Interviewer: How does an antibody hold a largely helical surface where lysine, arginine and glutamate lie beside a greasy stretch rich in methionine? That is the problem posed by nucleoid-associated protein GYA54_02330 from Candidatus Kuenenbacteria.

The target sequence is: MFGQIKDLYKLKQQAGQLQAMLKDETATAENGGVKITMNGNQEVIGVEINPDLPKEQQEKYLKEAFNEAVKKVQRLMAEKMMGMQ

The starting antibody Fv is: VH: EVQLVQSGAEVKKPGASVKVSCKASGYAFTVRHIHWVRQAPGQGLEWIGGIDPDKGKTKYRQKFQGRVTMTADTSTSTVYMELSSLRSEDTAVYYCARISVMVTPRGIGLTFDVWGQGTLVTVSS VL: DVQVTQSPSSLSASVGDRVTITCRSSQSVEGLLGALFLSWYLHKPGKAPQLLIYEASKLYSGVPDRFSGSGSGTDFTLTISSLQPEDFATYYCMQATPDGNTFGQGTKVEIK

Folding the sequences together gives this model.
């Protein structure tokens, strides 16, 4: 029973509010000395590698850390979405 | 295989404390929150609280605030729930459960997708 | 101070029956962008609870399609289209909020 134009405006406002809150949130994941840091808008803001690892293990840990960081950001997003109307 | 394995049954006297463990395996421990839910005899499920094992941040239902402490040990992938000043009405099966983030086209859902087997805590004189 | 009430508290049914359970919350389950923070669980004695439905209407992996969820705002429904022997259990809805999670009191589905 929502007016379509009012609903779209509300959604745009809500998306802007969510983005602003998520920009200040960070998530970090670390595997085997390889570390990824993301903000809540899924921007990678830090990468640390372990220079002592063979290339193949570096790539494995980097993939794992990246996927874990994304999952942590998704959780932060869900928590913010739950707290707003 | 994702699993949550809890410590065994406990019998306690009123006024004592109990510490129940929940060991996680099959996933990256710090990626998901662990929450605790109990069921007293003849009652429904009751949420107690949860912990972010990555940051150690906790949230407790108000009625347990001051009596419950949740901690996480990342080196053993284990969460602990300690309930103090036990009363007979604290007799229950205590479950740990993992928060899952369910991504859909409309948004993101938070649910309990994997549960531990339960730990019976009996408080009797 | 969220309250979640299920109806009925219990029911008796036969294999093959259509079963409907309702869940009403004192607060809307809707968050930002239309997200619905309501889920349904099945619980059998001596076993851990099992997730059935998330986001009010989405089937969890491995859950048979005889289970369905619907609703909006504060009023939600779990439907079992054709009750099977393994479906005799207690069913719970749960609302997630920033202050924590609240289960309904449960609906026990008994044979006959």
């Amino acid at each position: 029973m929502f007016g379509q134009i009012k609903d779209l405006y509300k959604l745009k406002q809500q998306a802007g509010q969510l983005q602003a809150m998520l920009k200040d949130e960070t998530a970090t994941a670390e595997n085997g000395g390889v570390k990824i840091t993301m903000n809540g808008n899924q921007e990678v803001i830090g990468v640390e590698i372990n220079p002592d690892l063979p290339k193949e293990q570096q790539e494995k840990y980097l993939k794992e850390a990246f996927n874990e960081a994304v999952k942590k950001v998704q959780r932060l997003m869900a928590e913010k979405m739950m707290g707003m109307q | 295989e994702v699993q949550l394995v809890q410590s065994g049954a406990e019998v306690k006297k009123p006024g004592a404390s109990v510490k129940v463990s929940c060991k996680a395996s099959g996933y990256a421990f710090t990626v998901r929150h662990i929450h605790w839910v109990r069921q007293a005899p003849g009652q429904g499920l009751e949420w107690i609280g949860g912990i972010d094992p990555d940051k150690g941040k906790t949230k407790y239902r108000q009625k347990f605030q001051g009596r419950v402490t949740m901690t996480a040990d990342t080196s053993t992938s284990t969460v602990y729930m300690e309930l103090s000043s036990l009363r007979s009405e604290d007799t229950a099966v205590y479950y740990c459960a993992r928060i899952s983030v369910m991504v859909t086209p409309r948004g993101i859902g938070l649910t309990f997708d994997v549960w531990g087997q339960g730990t019976l805590v009996t408080v009797s004189s | 101070d969220v309250q979640v009430t299920q109806s009925p508290s219990s029911l008796s049914a036969s294999v093959g029956d259509r079963v409907t359970i309702t869940c009403r919350s004192s607060q809307s389950v809707e968050g930002l962008l239309g997200a619905l923070f309501l889920s349904w669980y099945l619980h059998k004695p001596g076993k851990a609870p099992q997730l059935l439905i998330y986001e009010a209407s989405k089937l969890y992996s491995g859950v048979p399609d005889r289970f369905s969820g619907s609703g909006s705002g504060t009023d939600f429904t779990l439907t079992i289209s054709s009750l099977q022997p393994e479906d005799f259990a207690t069913y719970y809805c749960m609302q997630a909020t920033p202050d924590g999670n609240t289960f309904g009191q449960g609906t026990k589905v008994e044979i006959k």

Designer: Charged groups generally need partners when buried, while nonpolar ones need close packing. Every structure and outcome here is computed, so the rankings reflect predictions and no measured affinity. HC and LC mark the binder's heavy and light chains, each numbered sequentially. Every candidate is compared with the parent, the best design so far.

Interviewer: What does HC p.Gly107Leu do in CDR-H3?

Designer: The glycine has no stable target contact. The candidate ranks worse. Its pose is uncertain, so contacts offer no explanation, though a bulky leucine may disturb the loop.

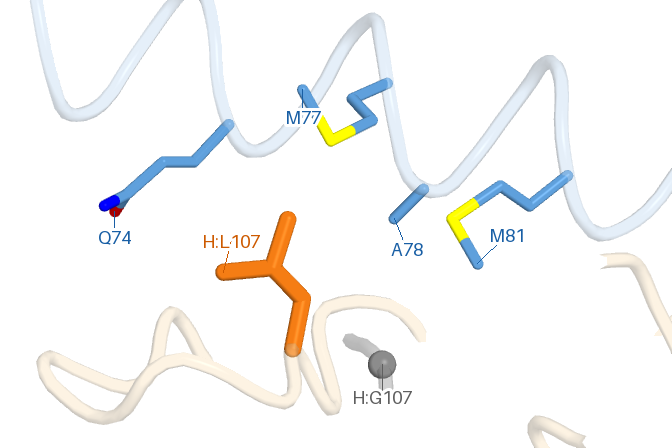
HC p.Gly107Leu is overlaid on the parent's pose, old residue gray and new orange, with target Gln74, Met77, Ala78 and Met81 in blue. Throughout, dashed lines are the polar contacts of just the one model drawn; a bond that most other predictions lack is treated as absent in the text.

Interviewer: And next door, HC p.Ile108Pro?

Designer: The isoleucine rests against target Met77 and Ala78. The edit is predicted to be neutral, so the parent stays. Proline keeps those contacts and reaches target Met81, suggesting that either nonpolar shape fits.

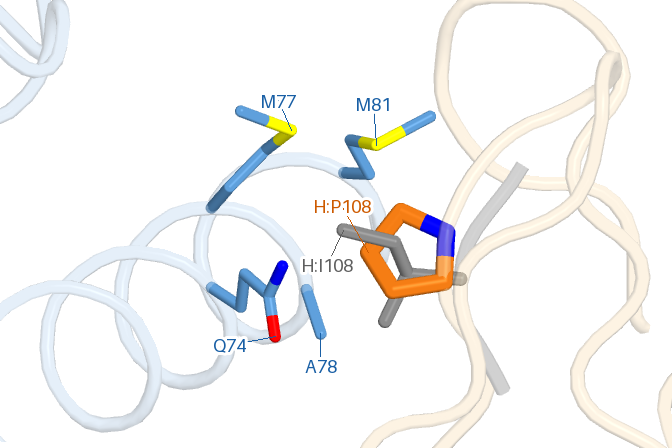
HC p.Ile108Pro is shown with target Gln74, Met77, Ala78 and Met81.

Interviewer: What about HC p.Asp52Ser with LC p.Phe37Ile?

Designer: The aspartate forms a salt bridge with target Arg75, and the phenylalanine covers target Met81 and Met82. The candidate ranks about the same and is not kept. The pose shifts: serine hydrogen-bonds to target Arg75 and Glu79, isoleucine finds no lasting contact, and HC Asp54 loses its bridge to target Lys72. New hydrogen bonds may offset the losses.

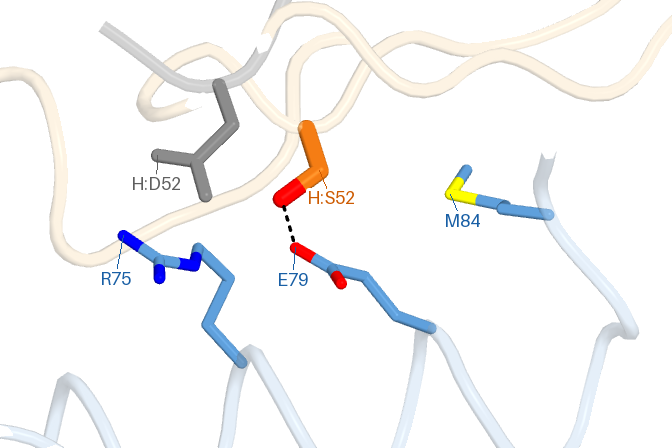
HC p.Asp52Ser appears with target Arg75, Glu79 and Met84.

Interviewer: How does LC p.Gly31Glu fare in CDR-L1?

Designer: The glycine only grazes target Met81. The modelled interaction gets much weaker. No reliable pose emerges, but a charged side chain may be hard to accommodate beside that nonpolar patch.

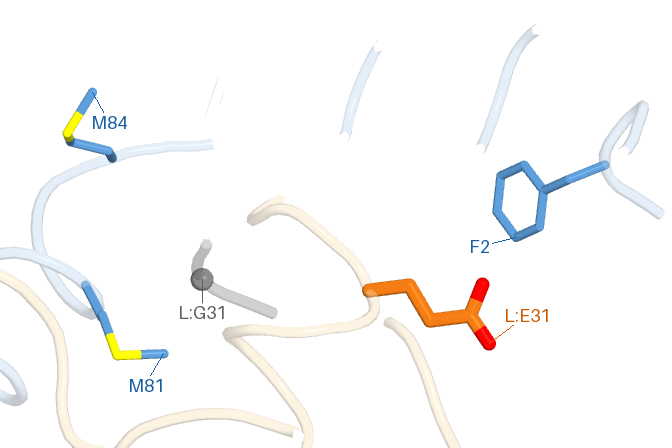
LC p.Gly31Glu is overlaid on the parent's pose with target Phe2, Met81 and Met84.

Interviewer: What happens with HC p.Asp54Leu in CDR-H2?

Designer: This aspartate pairs with target Lys72. The candidate is predicted to bind far more weakly. Its placement is unresolved; leucine is similar in size but uncharged, so losing the salt bridge is a plausible cause.

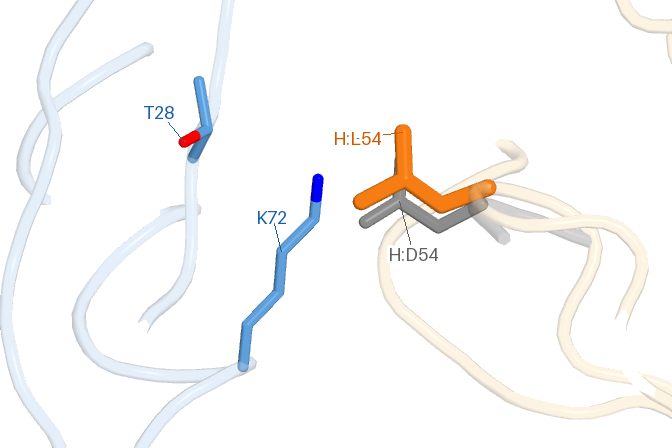
HC p.Asp54Leu is overlaid on the parent's pose with target Thr28 and Lys72.

Interviewer: And HC p.Asp52Pro, in the same loop?

Designer: This removes the acid paired with target Arg75, and it is predicted to be deleterious. There is no dependable pose. Unlike serine, proline offers no side-chain hydrogen bond in exchange, and it may also strain the backbone.

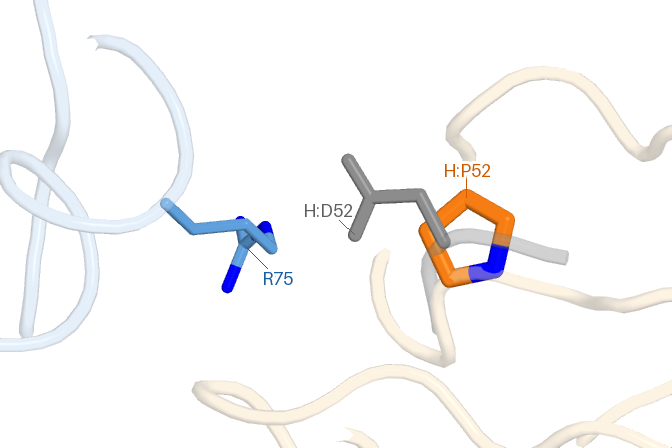
HC p.Asp52Pro is shown with target Arg75.

Interviewer: What comes of HC p.Val31Ile with LC p.Thr97Asn?

Designer: The valine lies against target Glu68 and Lys71, its backbone hydrogen-bonding to Arg75, while the threonine brushes target Met82. Together the edits rank worse. The geometry is uncertain, and neither can be blamed separately.

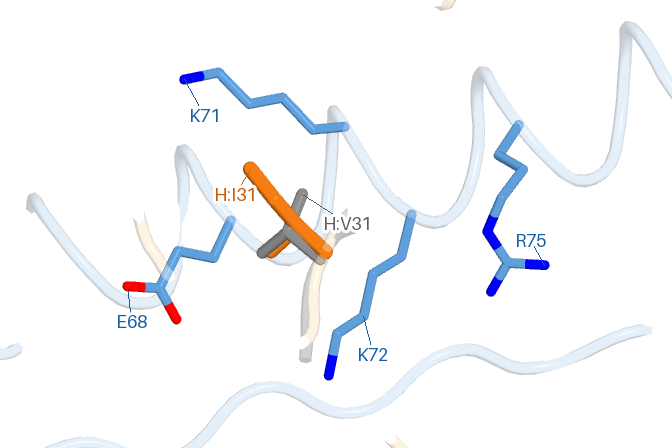
HC p.Val31Ile appears with target Glu68, Lys71, Lys72 and Arg75.

Interviewer: How about HC p.Asp54Asn with LC p.Phe37Leu?

Designer: The aspartate bridges to target Lys72, and the ring sits on target Met81 and Met82. This candidate ranks far worse. With no trustworthy pose, I can only infer that the missing charge, the smaller packing surface or both are responsible.

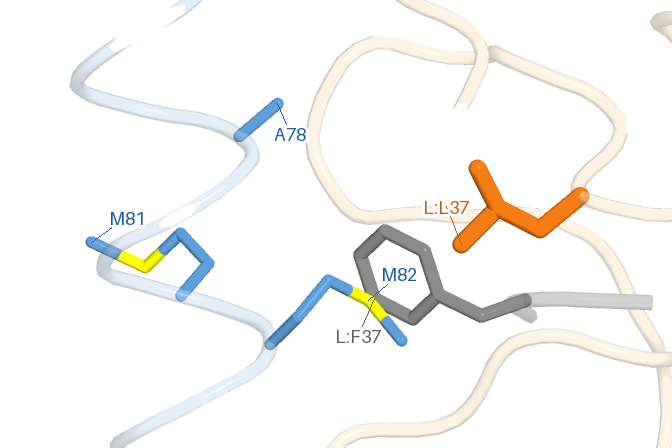
LC p.Phe37Leu is shown with target Ala78, Met81 and Met82.

Interviewer: What does LC p.Asn101Arg do in CDR-L3?

Designer: The asparagine makes no consistent target contact. The modelled interaction gets stronger, and this candidate becomes the parent. Arginine itself just brushes target Met82, but LC Phe37 now meets target Gln85, LC Gln95 hydrogen-bonds to that same residue, and HC Leu110 reaches target Glu79. The benefit therefore seems indirect, perhaps from settling the neighbors around the target's end.

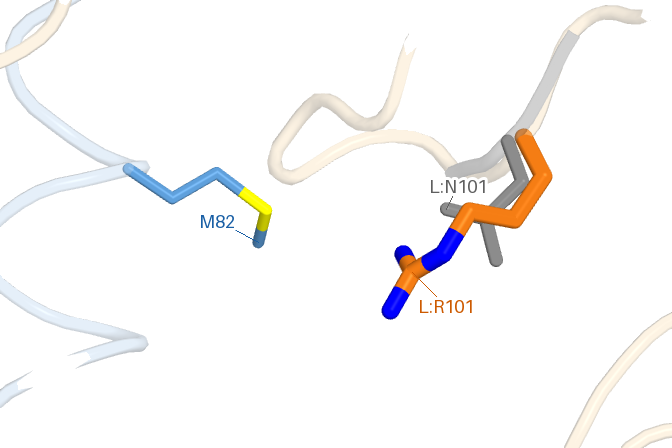
LC p.Asn101Arg appears with target Met82.

Interviewer: And LC p.Glu30Arg together with LC p.Leu32Pro?

Designer: The glutamate skims target Met84 and Gln85. The leucine nestles among target Gln14, Leu18, Met81 and Met84, sharing a backbone hydrogen bond with Met81. The pair is predicted to be strongly deleterious. No clear pose results. Proline lacks both leucine's reach and a backbone amide hydrogen, which could matter, but so could the charge reversal.

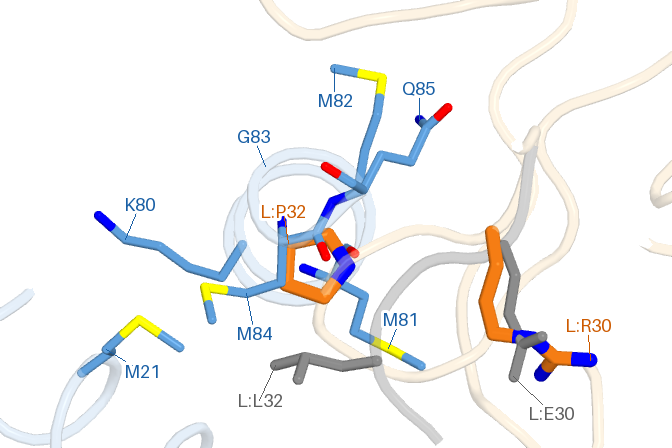
LC p.Glu30Arg and LC p.Leu32Pro are overlaid on the parent's pose with target Met21 and Lys80 through Gln85.

Interviewer: Back in CDR-H3, what about HC p.Gly109Val?

Designer: The glycine has no regular partner on the target. The candidate ranks worse. Valine makes glancing contact with target Ala78, and its neighbors rearrange: HC Ile108 trades target Met81 for Gln74, HC Leu110 trades target Glu79 for Arg75, and HC Val103 leaves target Gln74. In this parent, that repacking seems a poor exchange.

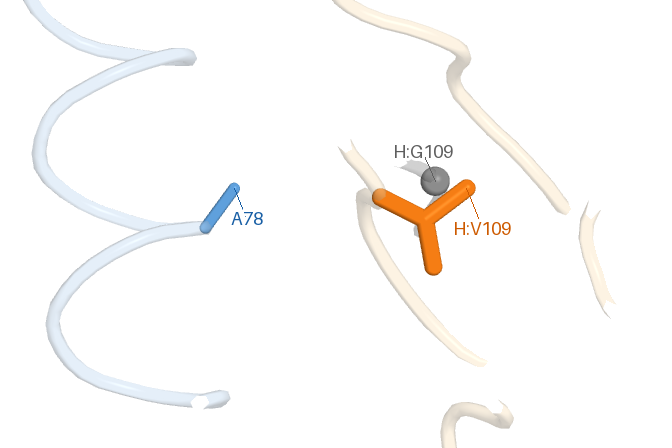
HC p.Gly109Val is shown with target Ala78.

Interviewer: How does LC p.Pro98Tyr compare?

Designer: The proline lies against target Met82 and Gly83. With tyrosine, the Fv is predicted to bind much more weakly. The pose is unreliable, but a compact ring may suit this close approach to the target backbone better than a large aromatic one.

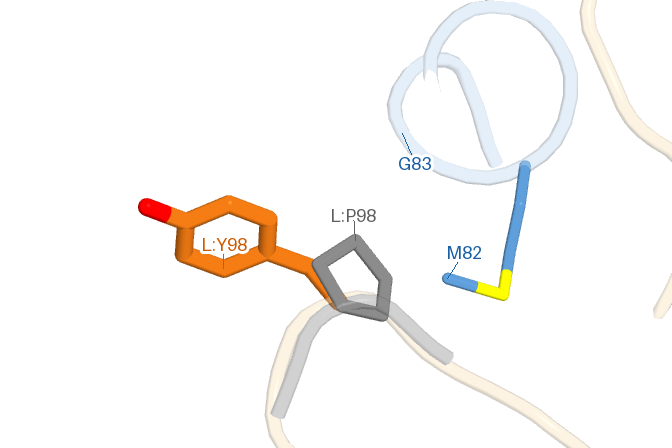
LC p.Pro98Tyr is overlaid on the parent's pose with target Met82 and Gly83.

Interviewer: What follows from LC p.Leu33Asn?

Designer: The leucine contacts target Gln14, Ala15 and Met81, and its backbone hydrogen-bonds to Gln14. The modelled interaction gets far weaker. No settled arrangement appears; polar asparagine probably cannot replace leucine's hydrophobic packing.

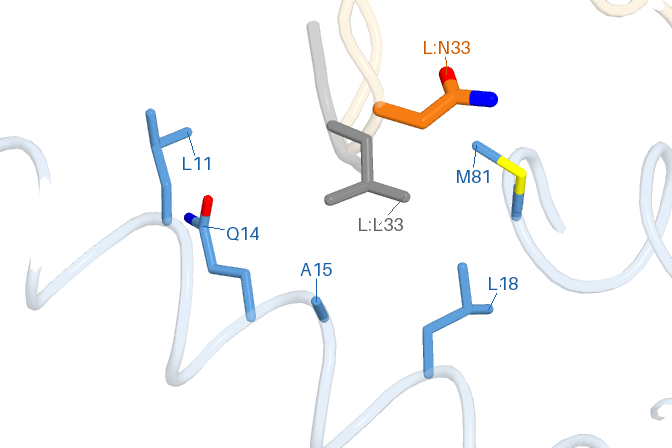
LC p.Leu33Asn appears with target Leu11, Gln14, Ala15, Leu18 and Met81.

Interviewer: And HC p.Leu110Asn with LC p.Phe37Asp?

Designer: The leucine covers target Ala78, Glu79 and Met82, and the phenylalanine covers target Met81, Met82 and Gln85. The candidate ranks far worse and has no convincing pose. Burying polar groups against methionines is likely costly, although each edit's share is unknown.

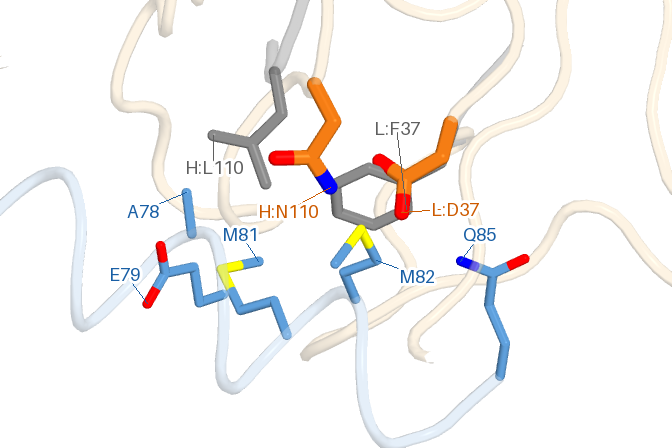
HC p.Leu110Asn and LC p.Phe37Asp are overlaid on the parent's pose with target Ala78, Glu79, Met81, Met82 and Gln85.

Interviewer: What does HC p.Asp54Phe give?

Designer: The parent's aspartate still pairs with target Lys72. The edit is predicted to be highly deleterious, and it leaves the pose undefined. As with leucine here, hydrophobic surface seems no substitute for the charge pair.

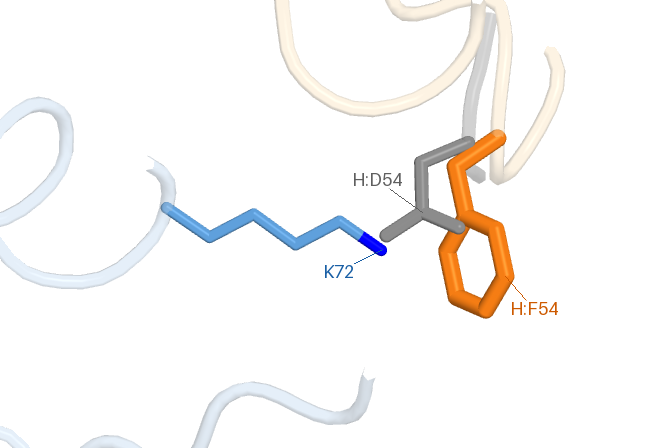
HC p.Asp54Phe is overlaid on the parent's pose with target Lys72.

Interviewer: How about HC p.Arg32Glu with HC p.Ile108Pro?

Designer: In this parent, the CDR-H1 arginine has no persistent contact, and the isoleucine touches target Ala78 and Met81. The candidate is predicted to bind more tightly, so both edits carry forward. Glutamate forms a salt bridge with target Arg75, and proline rests on Ala78. The backbones of HC Ile99 and HC Val101 gain hydrogen bonds to target Arg75 and Lys71, respectively, while HC His33 loses its bond to Arg75. Since proline alone is neutral in the starting design, the acid facing this basic patch is the likelier contributor, though the edits may cooperate.

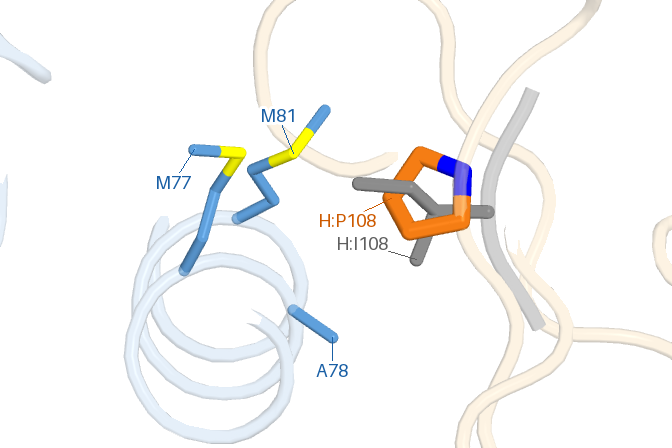
HC p.Ile108Pro is shown with target Met77, Ala78 and Met81.

Interviewer: What happens with HC p.Ile99Trp and HC p.Gly109Val?

Designer: The isoleucine's backbone hydrogen-bonds to target Arg75, and the glycine still lacks a stable contact. The pair ranks better and becomes the parent. Tryptophan keeps the backbone bond, valine grazes target Ala78, and HC Leu110 loses contact with target Arg75. These contacts do not explain the gain. Valine alone ranks worse in an earlier parent, so either tryptophan outweighs it or the altered loop accommodates it differently.

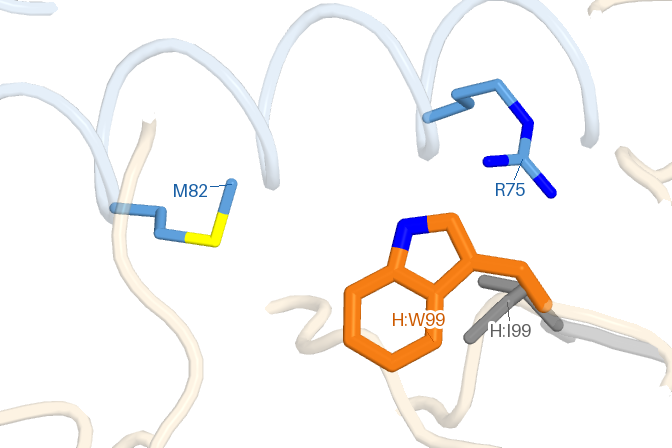
HC p.Ile99Trp appears with target Arg75 and Met82.

Interviewer: And HC p.Asp54Lys with HC p.Gly107Ala?

Designer: The aspartate bridges to target Lys72, and the glycine lightly touches target Met81. The modelled interaction gets weaker, so the parent stays. Alanine settles against Met81, but the new lysine puts positive charge near target Lys72, and HC Val101 loses its backbone bond to target Lys71. Repulsion replacing attraction is a plausible reason, although the edits are not separated.

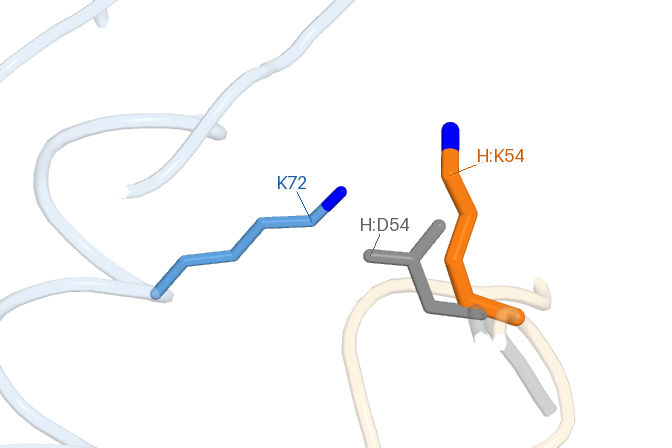
HC p.Asp54Lys is shown with target Lys72.

Interviewer: Which design ranks best overall?

Designer: The one carrying LC p.Asn101Arg with HC p.Arg32Glu, p.Ile99Trp, p.Ile108Pro and p.Gly109Val. It ranks far better than the start, and its interface is predicted with confidence.

Its sequence is: VH: EVQLVQSGAEVKKPGASVKVSCKASGYAFTVEHIHWVRQAPGQGLEWIGGIDPDKGKTKYRQKFQGRVTMTADTSTSTVYMELSSLRSEDTAVYYCARWSVMVTPRGPVLTFDVWGQGTLVTVSS VL: DVQVTQSPSSLSASVGDRVTITCRSSQSVEGLLGALFLSWYLHKPGKAPQLLIYEASKLYSGVPDRFSGSGSGTDFTLTISSLQPEDFATYYCMQATPDGRTFGQGTKVEIK

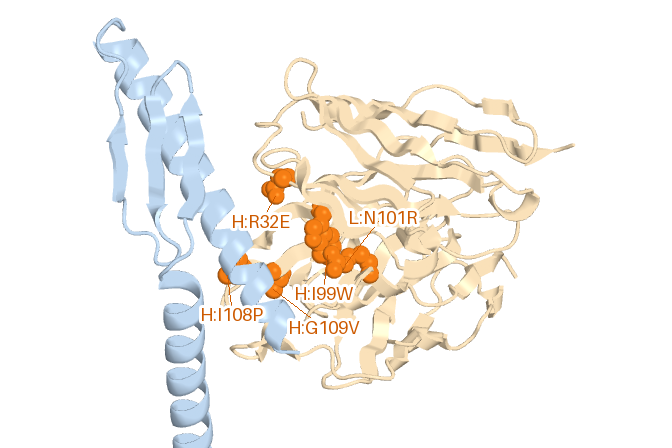
The final complex shows the target in pale blue and the binder in pale orange, with side chains that differ from the start as orange spheres.

Interviewer: What does this target want from a binder?

Designer: The predictions favor acids facing its basic patch: HC Asp54 for target Lys72 and, on less direct evidence, HC Glu32 for target Arg75. Backbone hydrogen bonds from HC Trp99 and HC Val101 accompany them. At HC position 52, a side chain that can hydrogen-bond appears preferable to proline.

For the nonpolar surface, they favor hydrophobic side chains of fitting size. LC Leu32 and LC Leu33 cover the region around target Gln14, LC Phe37 lies over target Met81 and Met82, and compact LC Pro98 meets target Met82 and Gly83. HC Pro108 and HC Leu110 cover target Ala78, while LC Arg101 seems to help indirectly from the edge.

They disfavor removing the acid at HC position 54, putting polar groups into the hydrophobic contacts, and replacing LC Gly31 with glutamate or HC Gly107 with leucine. Even residues with little target contact can matter, so loop edits are best judged together with their neighbors.